The target is the low molecular weight protein arginine phosphatase from Clostridium.

Target sequence: MKILFVCTGNTCRSCMAEAIFNSMSNRGRITAQSAGILVTSHNKTSKNASLVIKENLNTDISDRLAVQLMPEMIRQADYIFTMTAGLKNSVSSNFPEYKNKIFSLPEFVGESDDVIDPMGGDITVYRKTFAQLKVYIIFLITRLKEDRGIY

Starting minibinder: MKKKELFEKLLKMNREEIIKAIKENEEIFLKDVGLTPQAYKWLLAVVKTSDKPKEYIKHLRHPAN

Backbone model:
Amino acid sequence: MKILFVCTGNTCRSCMAEAIFNSMSNRGRITAQSAGILVTSHNKTSKNASLVIKENLNTDISDRLAVQLMPEMIRQADYIFTMTAGLKNSVSSNFPEYKNKIFSLPEFVGESDDVIDPMGGDITVYRKTFAQLKVYIIFLITRLKEDRGIY
Amino acid sequence: MKKKELFEKLLKMNREEIIKAIKENEEIFLKDVGLTPQAYKWLLAVVKTSDKPKEYIKHLRHPAN
């Protein structure tokens, strides 16, 4: 099973989501990737995102390049989780044939709040985003177990 | 026209004007903003279909940390 987390730039939110999910995934049967719809060339994980991931997961992704969302990634994913409802609507409108596998992460797990965009904030905002994502991904994993018995 | 001046104008335009301005200023988006070619295509696509096209313009003004 392939899960794809999507944000705008893939330097903050979706790369945190990928790291959190893969840290909780058993035996690698489910893998998560992440991408951005508007990636700039040569961008890496933001400094504050990499610091928060390192302090919580002991993983260093500071040299990870942002990944541009490509149509092939949408086709190959089993689930696509966007960080916001607005992103869900944008991706779904551009790929209506894949609408049934495109969700906003908060909506899928029964939460109303979009994932906090920490861009422009200090490390305390990034820690809040990380904490929010951790909660949502715990709920996601629980729901995936119920739907498919995958774990 | 400089990147900063273009973005100030974009935030005052309607959807059709934004689409035209993005097409007319492709080099600014690819070279000055640094969008990948696929991101440039996505920008046009999401501006055409989004309920809030200016949210993407605002995102591109803010450099990644």

All structures and effects described here come from computed predictions, and real binding may differ.

## Position 62

What happens on changing the binder's histidine 62 to tyrosine, in helix 4? Predicted affinity stays about the same, and the starting design remains the incumbent. Either ring rests against the target's Met119, so the swap seems to add little.

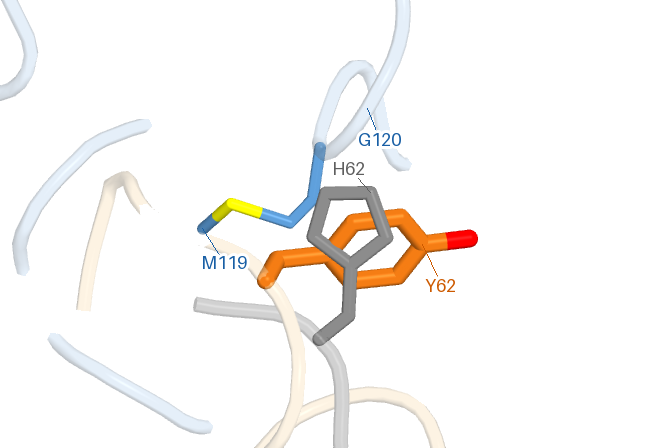
Histidine 62 (gray) to tyrosine (orange), with target Met119 and Gly120 in blue. Only one of the repeated predictions is pictured each time, with dashes for its possible hydrogen bonds; the text goes by what most predictions agree on, which may be fewer bonds.

## Position 45

What does alanine 45 to tyrosine do in helix 3? The mutant is a better predicted binder and becomes the incumbent. Alanine hardly reaches the target's Asn94. Tyrosine lies against it and hydrogen bonds to the Ser93 side chain and the backbone of both residues. The larger side chain probably covers unused helix surface, outweighing a few contacts lost elsewhere.

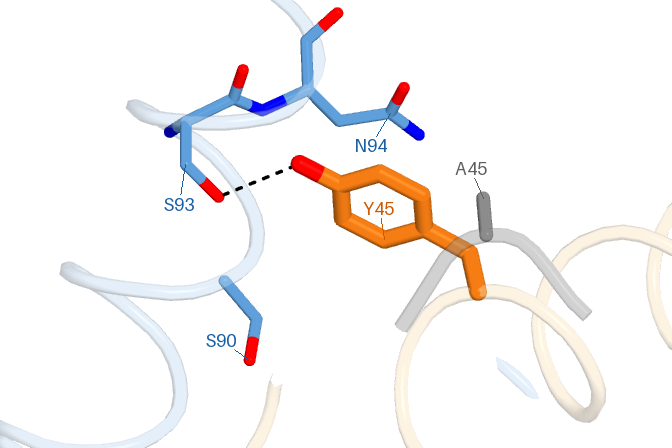
Alanine 45 to tyrosine, with target Ser90, Ser93 and Asn94.

## Positions 43, 46 and 62

With Tyr45 carried forward, how do leucine 43 to phenylalanine, valine 46 to glutamine and histidine 62 to tyrosine fare? The mutant is predicted to bind far worse. Phe43 keeps contact with target Leu38, and Gln46 gains a hydrogen bond to target Ser90, but Tyr62 only grazes target Met119 and the binder's Ala39 leaves target Leu38. Glutamine may crowd the interface, though its effect is not isolated.

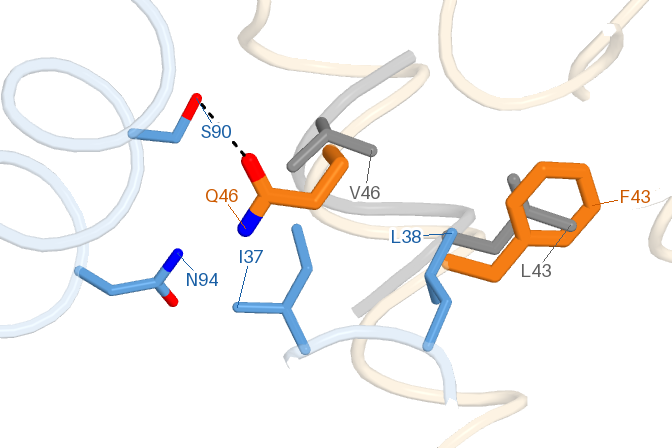
Valine 46 to glutamine and leucine 43 to phenylalanine, with target Ile37, Leu38 and Ser90.

## Positions 39, 43 and 60

What follows from alanine 39 to lysine, leucine 43 to asparagine and leucine 60 to isoleucine? Predicted affinity falls steeply, and no reliable complex emerges. All three original residues pack around the target's Leu38, a greasy loop side chain that is probably a poor partner for charged or polar groups.

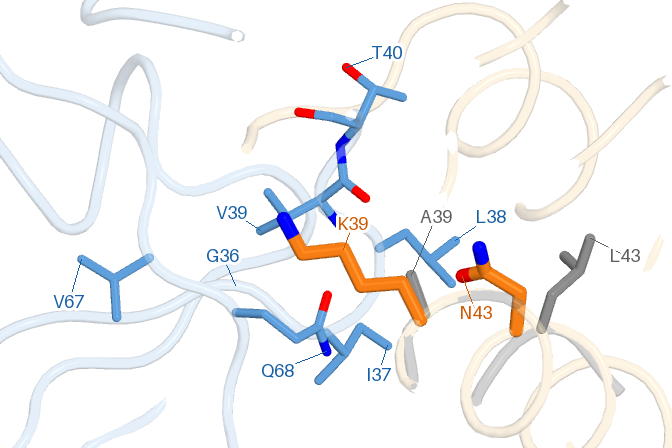
Alanine 39 to lysine and leucine 43 to asparagine, overlaid on the earlier pose near target Leu38 and Val39.

## Positions 35, 43 and 56

How about leucine 35 to tyrosine, leucine 43 to methionine and tyrosine 56 to leucine? This is a much poorer predicted binder. Tyr35, in a binder loop, sits more closely against target Leu38, Val39 and Thr40. However, Met43 and Leu56 only skim target Leu38, and position 56 loses target Ile37. Gains at the edge apparently cannot offset a looser hydrophobic center.

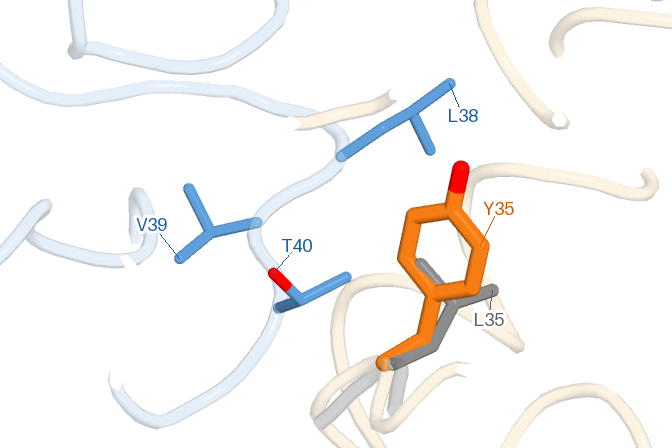
Leucine 35 to tyrosine, with target Leu38, Val39 and Thr40.

## Positions 38, 43 and 45

What comes of glutamine 38 to glycine, leucine 43 to aspartate and tyrosine 45 to threonine? By the model, the mutant is far less likely to bind. Its placement is uncertain, but glycine has no side chain for target Gln68 and Met70, aspartate would put a charge beside target Leu38, and threonine lacks tyrosine's reach. Any of these could contribute.

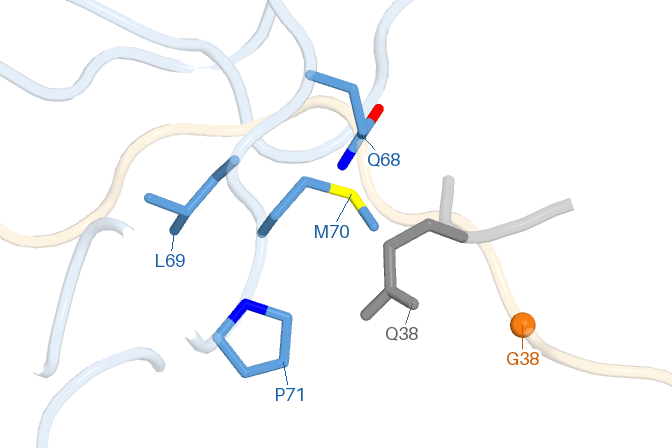
Glutamine 38 to glycine, overlaid on the earlier pose near target Gln68 and Met70.

## Positions 35, 39 and 60

What is the effect of leucine 35 to phenylalanine, alanine 39 to leucine and leucine 60 to threonine? The set is predicted to be severely damaging and yields no dependable pose. All three positions border target Leu38. Leucine may overfill the space alanine occupies, while threonine offers less hydrophobic surface.

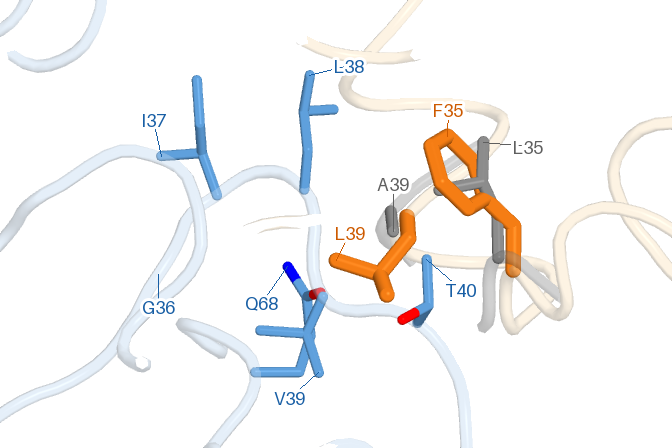
Alanine 39 to leucine and leucine 35 to phenylalanine, overlaid on the earlier pose near target Leu38, Val39 and Thr40.

## Position 59

Does histidine 59 to threonine, in helix 4, change anything? Predicted affinity drops sharply. Histidine spans the target's Thr8 and Met119, whereas threonine reaches only Thr8. Bridging these two loops seems to matter, and a short, branched side chain cannot do it.

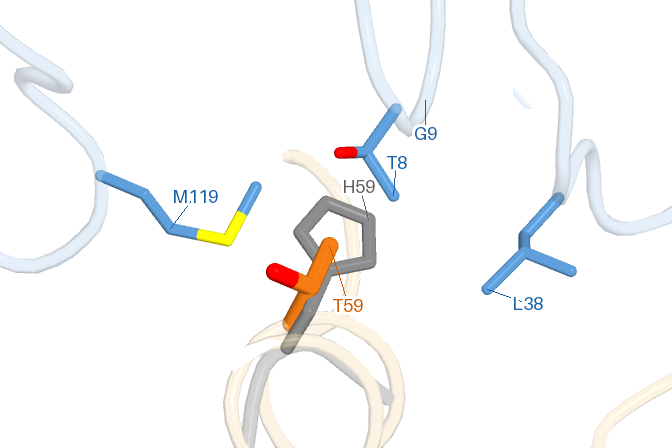
Histidine 59 to threonine, with target Thr8 and Met119.

## Positions 38, 45 and 60

How do glutamine 38 to serine, tyrosine 45 to valine and leucine 60 to phenylalanine perform? The mutant is a far poorer predicted binder. Ser38 retains target Gln68 but loses Met70. Val45 touches target Asn94 without tyrosine's hydrogen bonds, and Phe60 still meets target Leu38. Shortening two helix 3 side chains plausibly sacrifices too much coverage.

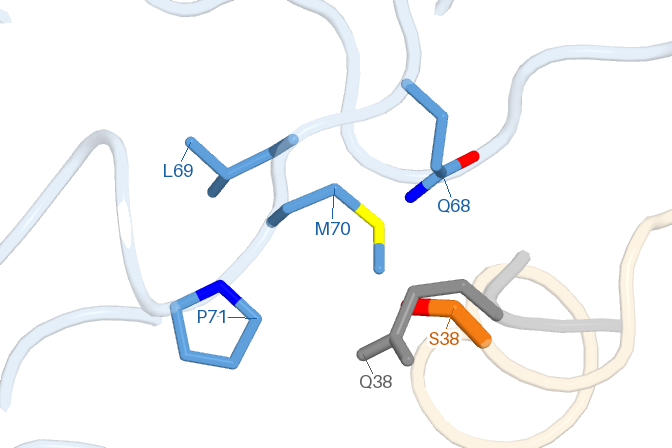
Glutamine 38 to serine, with target Gln68 and Met70.

## Positions 45, 56 and 62

What if three rings are exchanged: tyrosine 45 to phenylalanine, tyrosine 56 to histidine and histidine 62 to tryptophan? Binding is predicted to be much worse. Phe45 loses the hydrogen bonds but still covers target Ser93 and Asn94. His56 gives up target Ile37, and Trp62 leaves target Met119. The lost packing may be responsible, though the three effects are entangled.

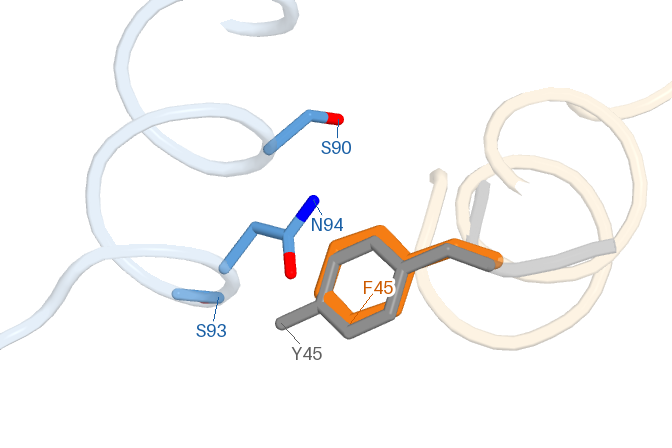
Tyrosine 45 to phenylalanine, with target Ser90, Ser93 and Asn94.

## Position 64

What does alanine 64 to serine do at the end of helix 4? It is predicted to be tolerated, without displacing the incumbent. Alanine brushes the target's Thr11, Ser46 and Met119, while serine settles against Thr11. This peripheral site seems to accept either small residue.

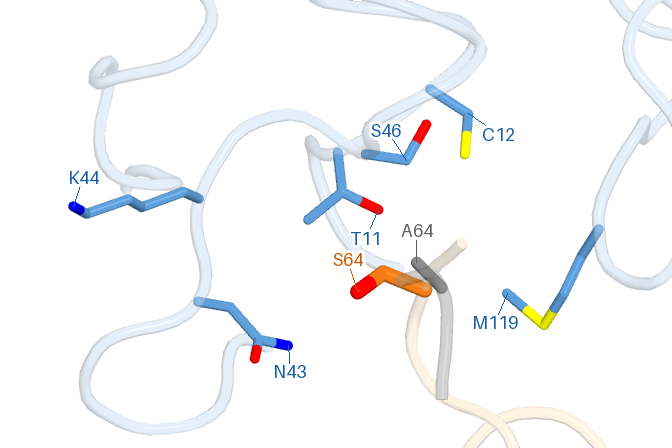
Alanine 64 to serine, with target Thr11, Ser46 and Met119.

## Positions 43, 59 and 64

What happens when alanine 64 to serine accompanies leucine 43 to methionine and histidine 59 to phenylalanine? Predicted affinity falls a long way. The binder shifts: Met43 loses target Leu38, Ser64 hydrogen bonds to target Thr8, and Phe59 trades target Thr8 and Met119 for Ile37, Leu87 and Ser90. Since Ser64 is tolerated alone, the other two are the likelier causes.

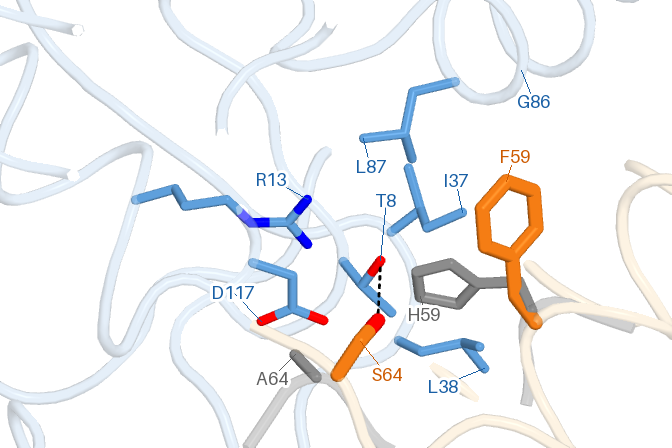
Histidine 59 to phenylalanine and alanine 64 to serine, with the old binder overlaid on the new pose near target Thr8, Ile37 and Leu87.

## Positions 39, 45 and 64

How does the design take alanine 39 to valine, tyrosine 45 to methionine and alanine 64 to glutamate? The model makes it much less likely to bind. Val39 adds contact with target Gln68, but the binder's Gln38 loses that partner and its Gly34 loses a backbone hydrogen bond to target Ser41. Met45 and Glu64 touch the target only lightly. Extra bulk at 39 may displace its neighbors.

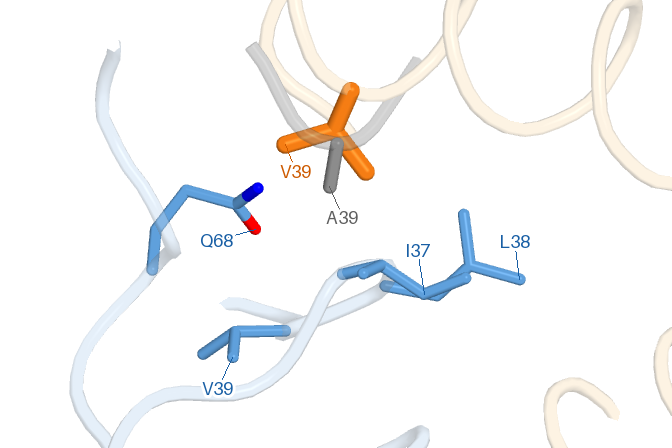
Alanine 39 to valine, with target Leu38 and Gln68.

## Position 45 with serine

What about tyrosine 45 to serine alone? The mutant is a poorer predicted binder. Serine hydrogen bonds to target Asn94, but it loses tyrosine's packing there and its bonds to Ser93. A hydroxyl evidently does not substitute for a broad ring.

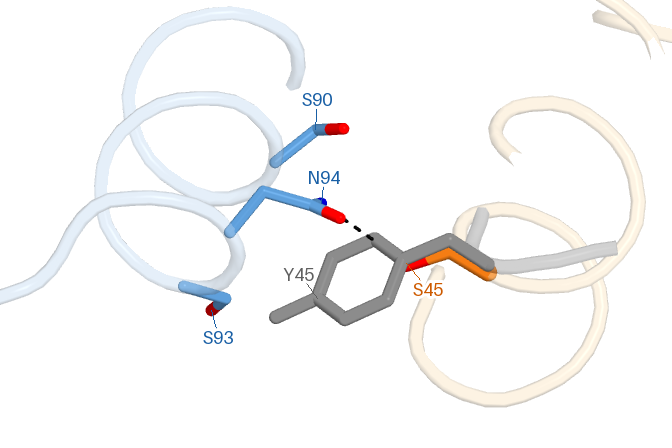
Tyrosine 45 to serine, with target Ser93 and Asn94.

## Positions 45, 59 and 65

What if tyrosine 45 to serine comes with histidine 59 to leucine and asparagine 65 to glutamine? Predicted binding is far worse than the incumbent's. Ser45 again bonds only to target Asn94. Leu59 keeps target Thr8 and Met119, and the terminal Gln65 stays loosely engaged, but the binder's Leu60 loses target Leu38. The contacts do not reveal which addition deepens the loss.

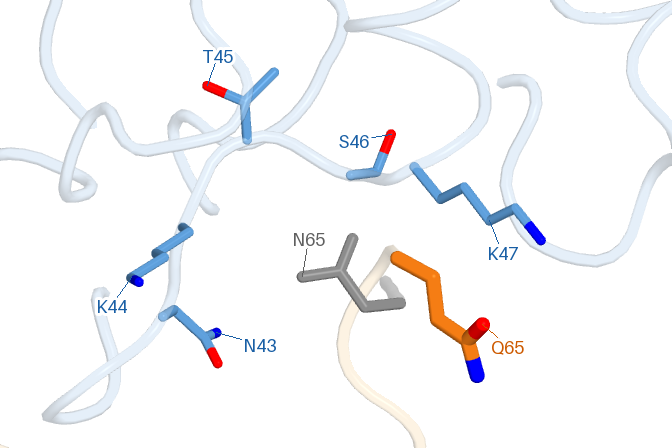
Asparagine 65 to glutamine, with target Asn43, Ser46 and Lys47.

## Position 56

How does tyrosine 56 to tryptophan fare in helix 4? It is predicted to be highly damaging. Tyrosine covers target Ile37 and Leu38. Tryptophan abandons Leu38 for Ser90 and Asn94, hydrogen bonding to the latter. The pose moves and the binder's Trp42 loses target Ile37, suggesting that the larger ring does not fit the original arrangement.

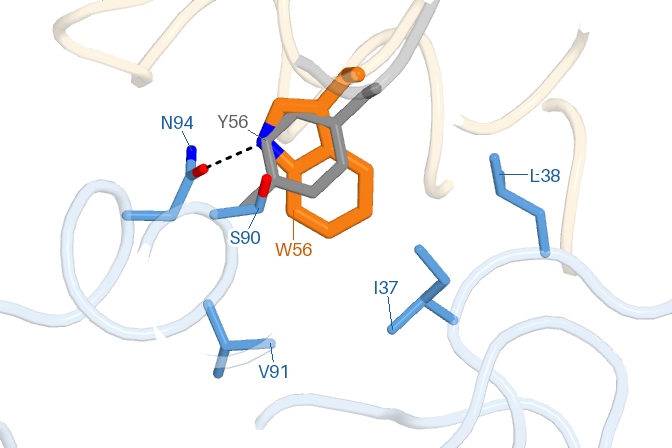
Tyrosine 56 to tryptophan, with the old binder overlaid on the new pose near target Ile37, Leu38, Ser90 and Asn94.

## Positions 38, 43 and 63

What results from glutamine 38 to glutamate, leucine 43 to phenylalanine and proline 63 to valine? Predicted affinity rises, making this mutant the incumbent. Glu38 preserves contact with target Gln68 and Met70, and Phe43 with target Leu38. Val63 packs against target Met119, where proline makes no lasting contact. That hydrophobic pairing may help, as may removing proline from helix 4, but no single mutation can be credited.

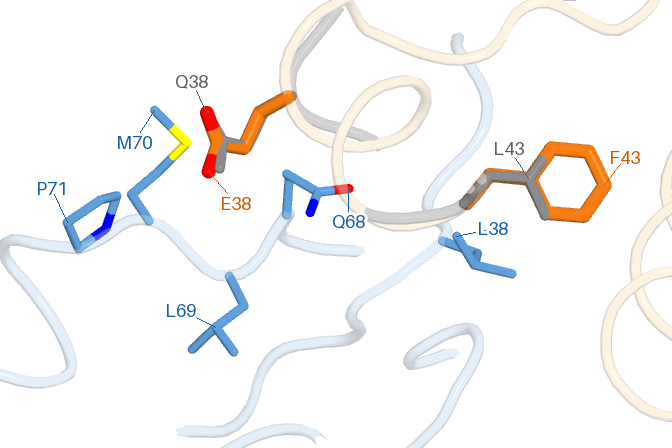
Glutamine 38 to glutamate and leucine 43 to phenylalanine, with target Leu38, Gln68 and Met70.

## Position 45 with phenylalanine

On this new background, what does tyrosine 45 to phenylalanine do? Predicted affinity is essentially unchanged, and the incumbent keeps Tyr45. Phenylalanine forms none of the hydrogen bonds but lies against target Ser93 and Asn94. Taken with the serine result, this suggests that the ring matters more than the hydroxyl.

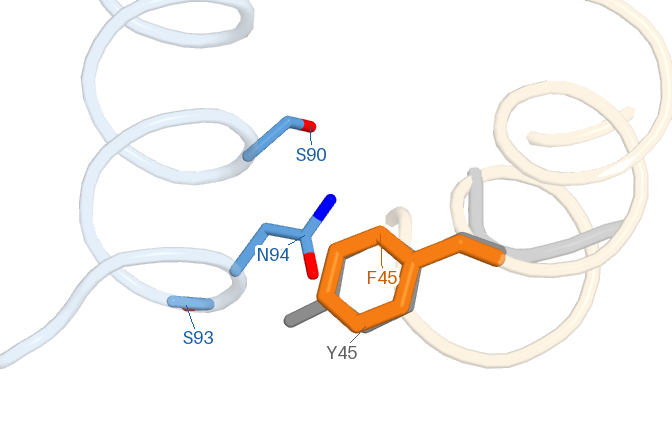
Tyrosine 45 to phenylalanine, with target Ser93 and Asn94.

## Positions 35, 39 and 62

What follows from leucine 35 to tyrosine, alanine 39 to aspartate and histidine 62 to phenylalanine? The mutant is far less likely to bind, by the model, which cannot place it with confidence. Aspartate would press a charge against target Leu38, a plausible cause, although the new rings near that loop and target Met119 could contribute.

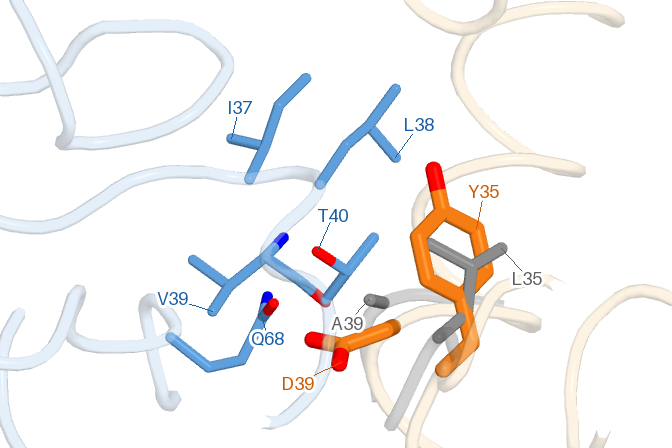
Alanine 39 to aspartate and leucine 35 to tyrosine, overlaid on the earlier pose near target Leu38, Val39 and Thr40.

## What the target wants

The best design carries Glu38, Phe43, Tyr45 and Val63, and is predicted to bind far better than the starting one.

Final sequence: MKKKELFEKLLKMNREEIIKAIKENEEIFLKDVGLTPEAYKWFLYVVKTSDKPKEYIKHLRHVAN

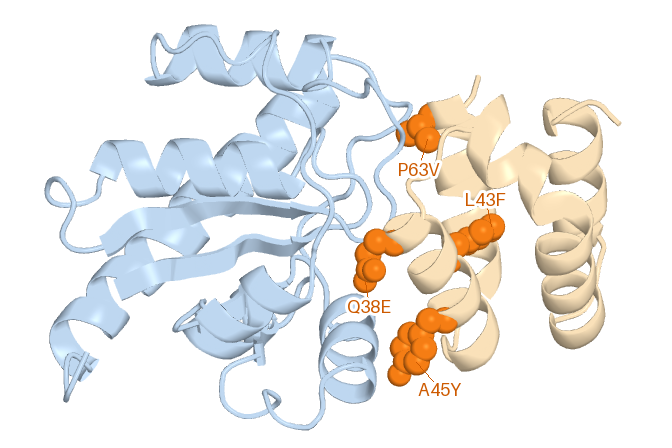
The final complex, with the target pale blue, the binder pale orange and the changed side chains as orange spheres.

The predictions favor a close hydrophobic fit around the target's Ile37 and Leu38, supplied by the binder's Ala39, leucine or phenylalanine at 43, Tyr56 and Leu60. The binder's Trp42, never mutated, spans target Ile37, Leu69, Ser90, Val91, Asn94 and Phe95, while the backbone of its Gly34 bonds to target Ser41.

Around this center, the model prefers an aromatic ring at 45 over target Ser93 and Asn94, and glutamine or glutamate at 38 against target Gln68 and Met70. It favors His59 bridging target Thr8 and Met119, with histidine or tyrosine at 62 and possibly valine at 63 also covering Met119. Position 64 accepts alanine or serine.

The clearest things to avoid are serine at 45, threonine at 59 and tryptophan at 56, each predicted to be damaging alone. Larger residues at 39 and polar or charged ones beside target Leu38 also look unfavorable, though that evidence comes only from combined mutations.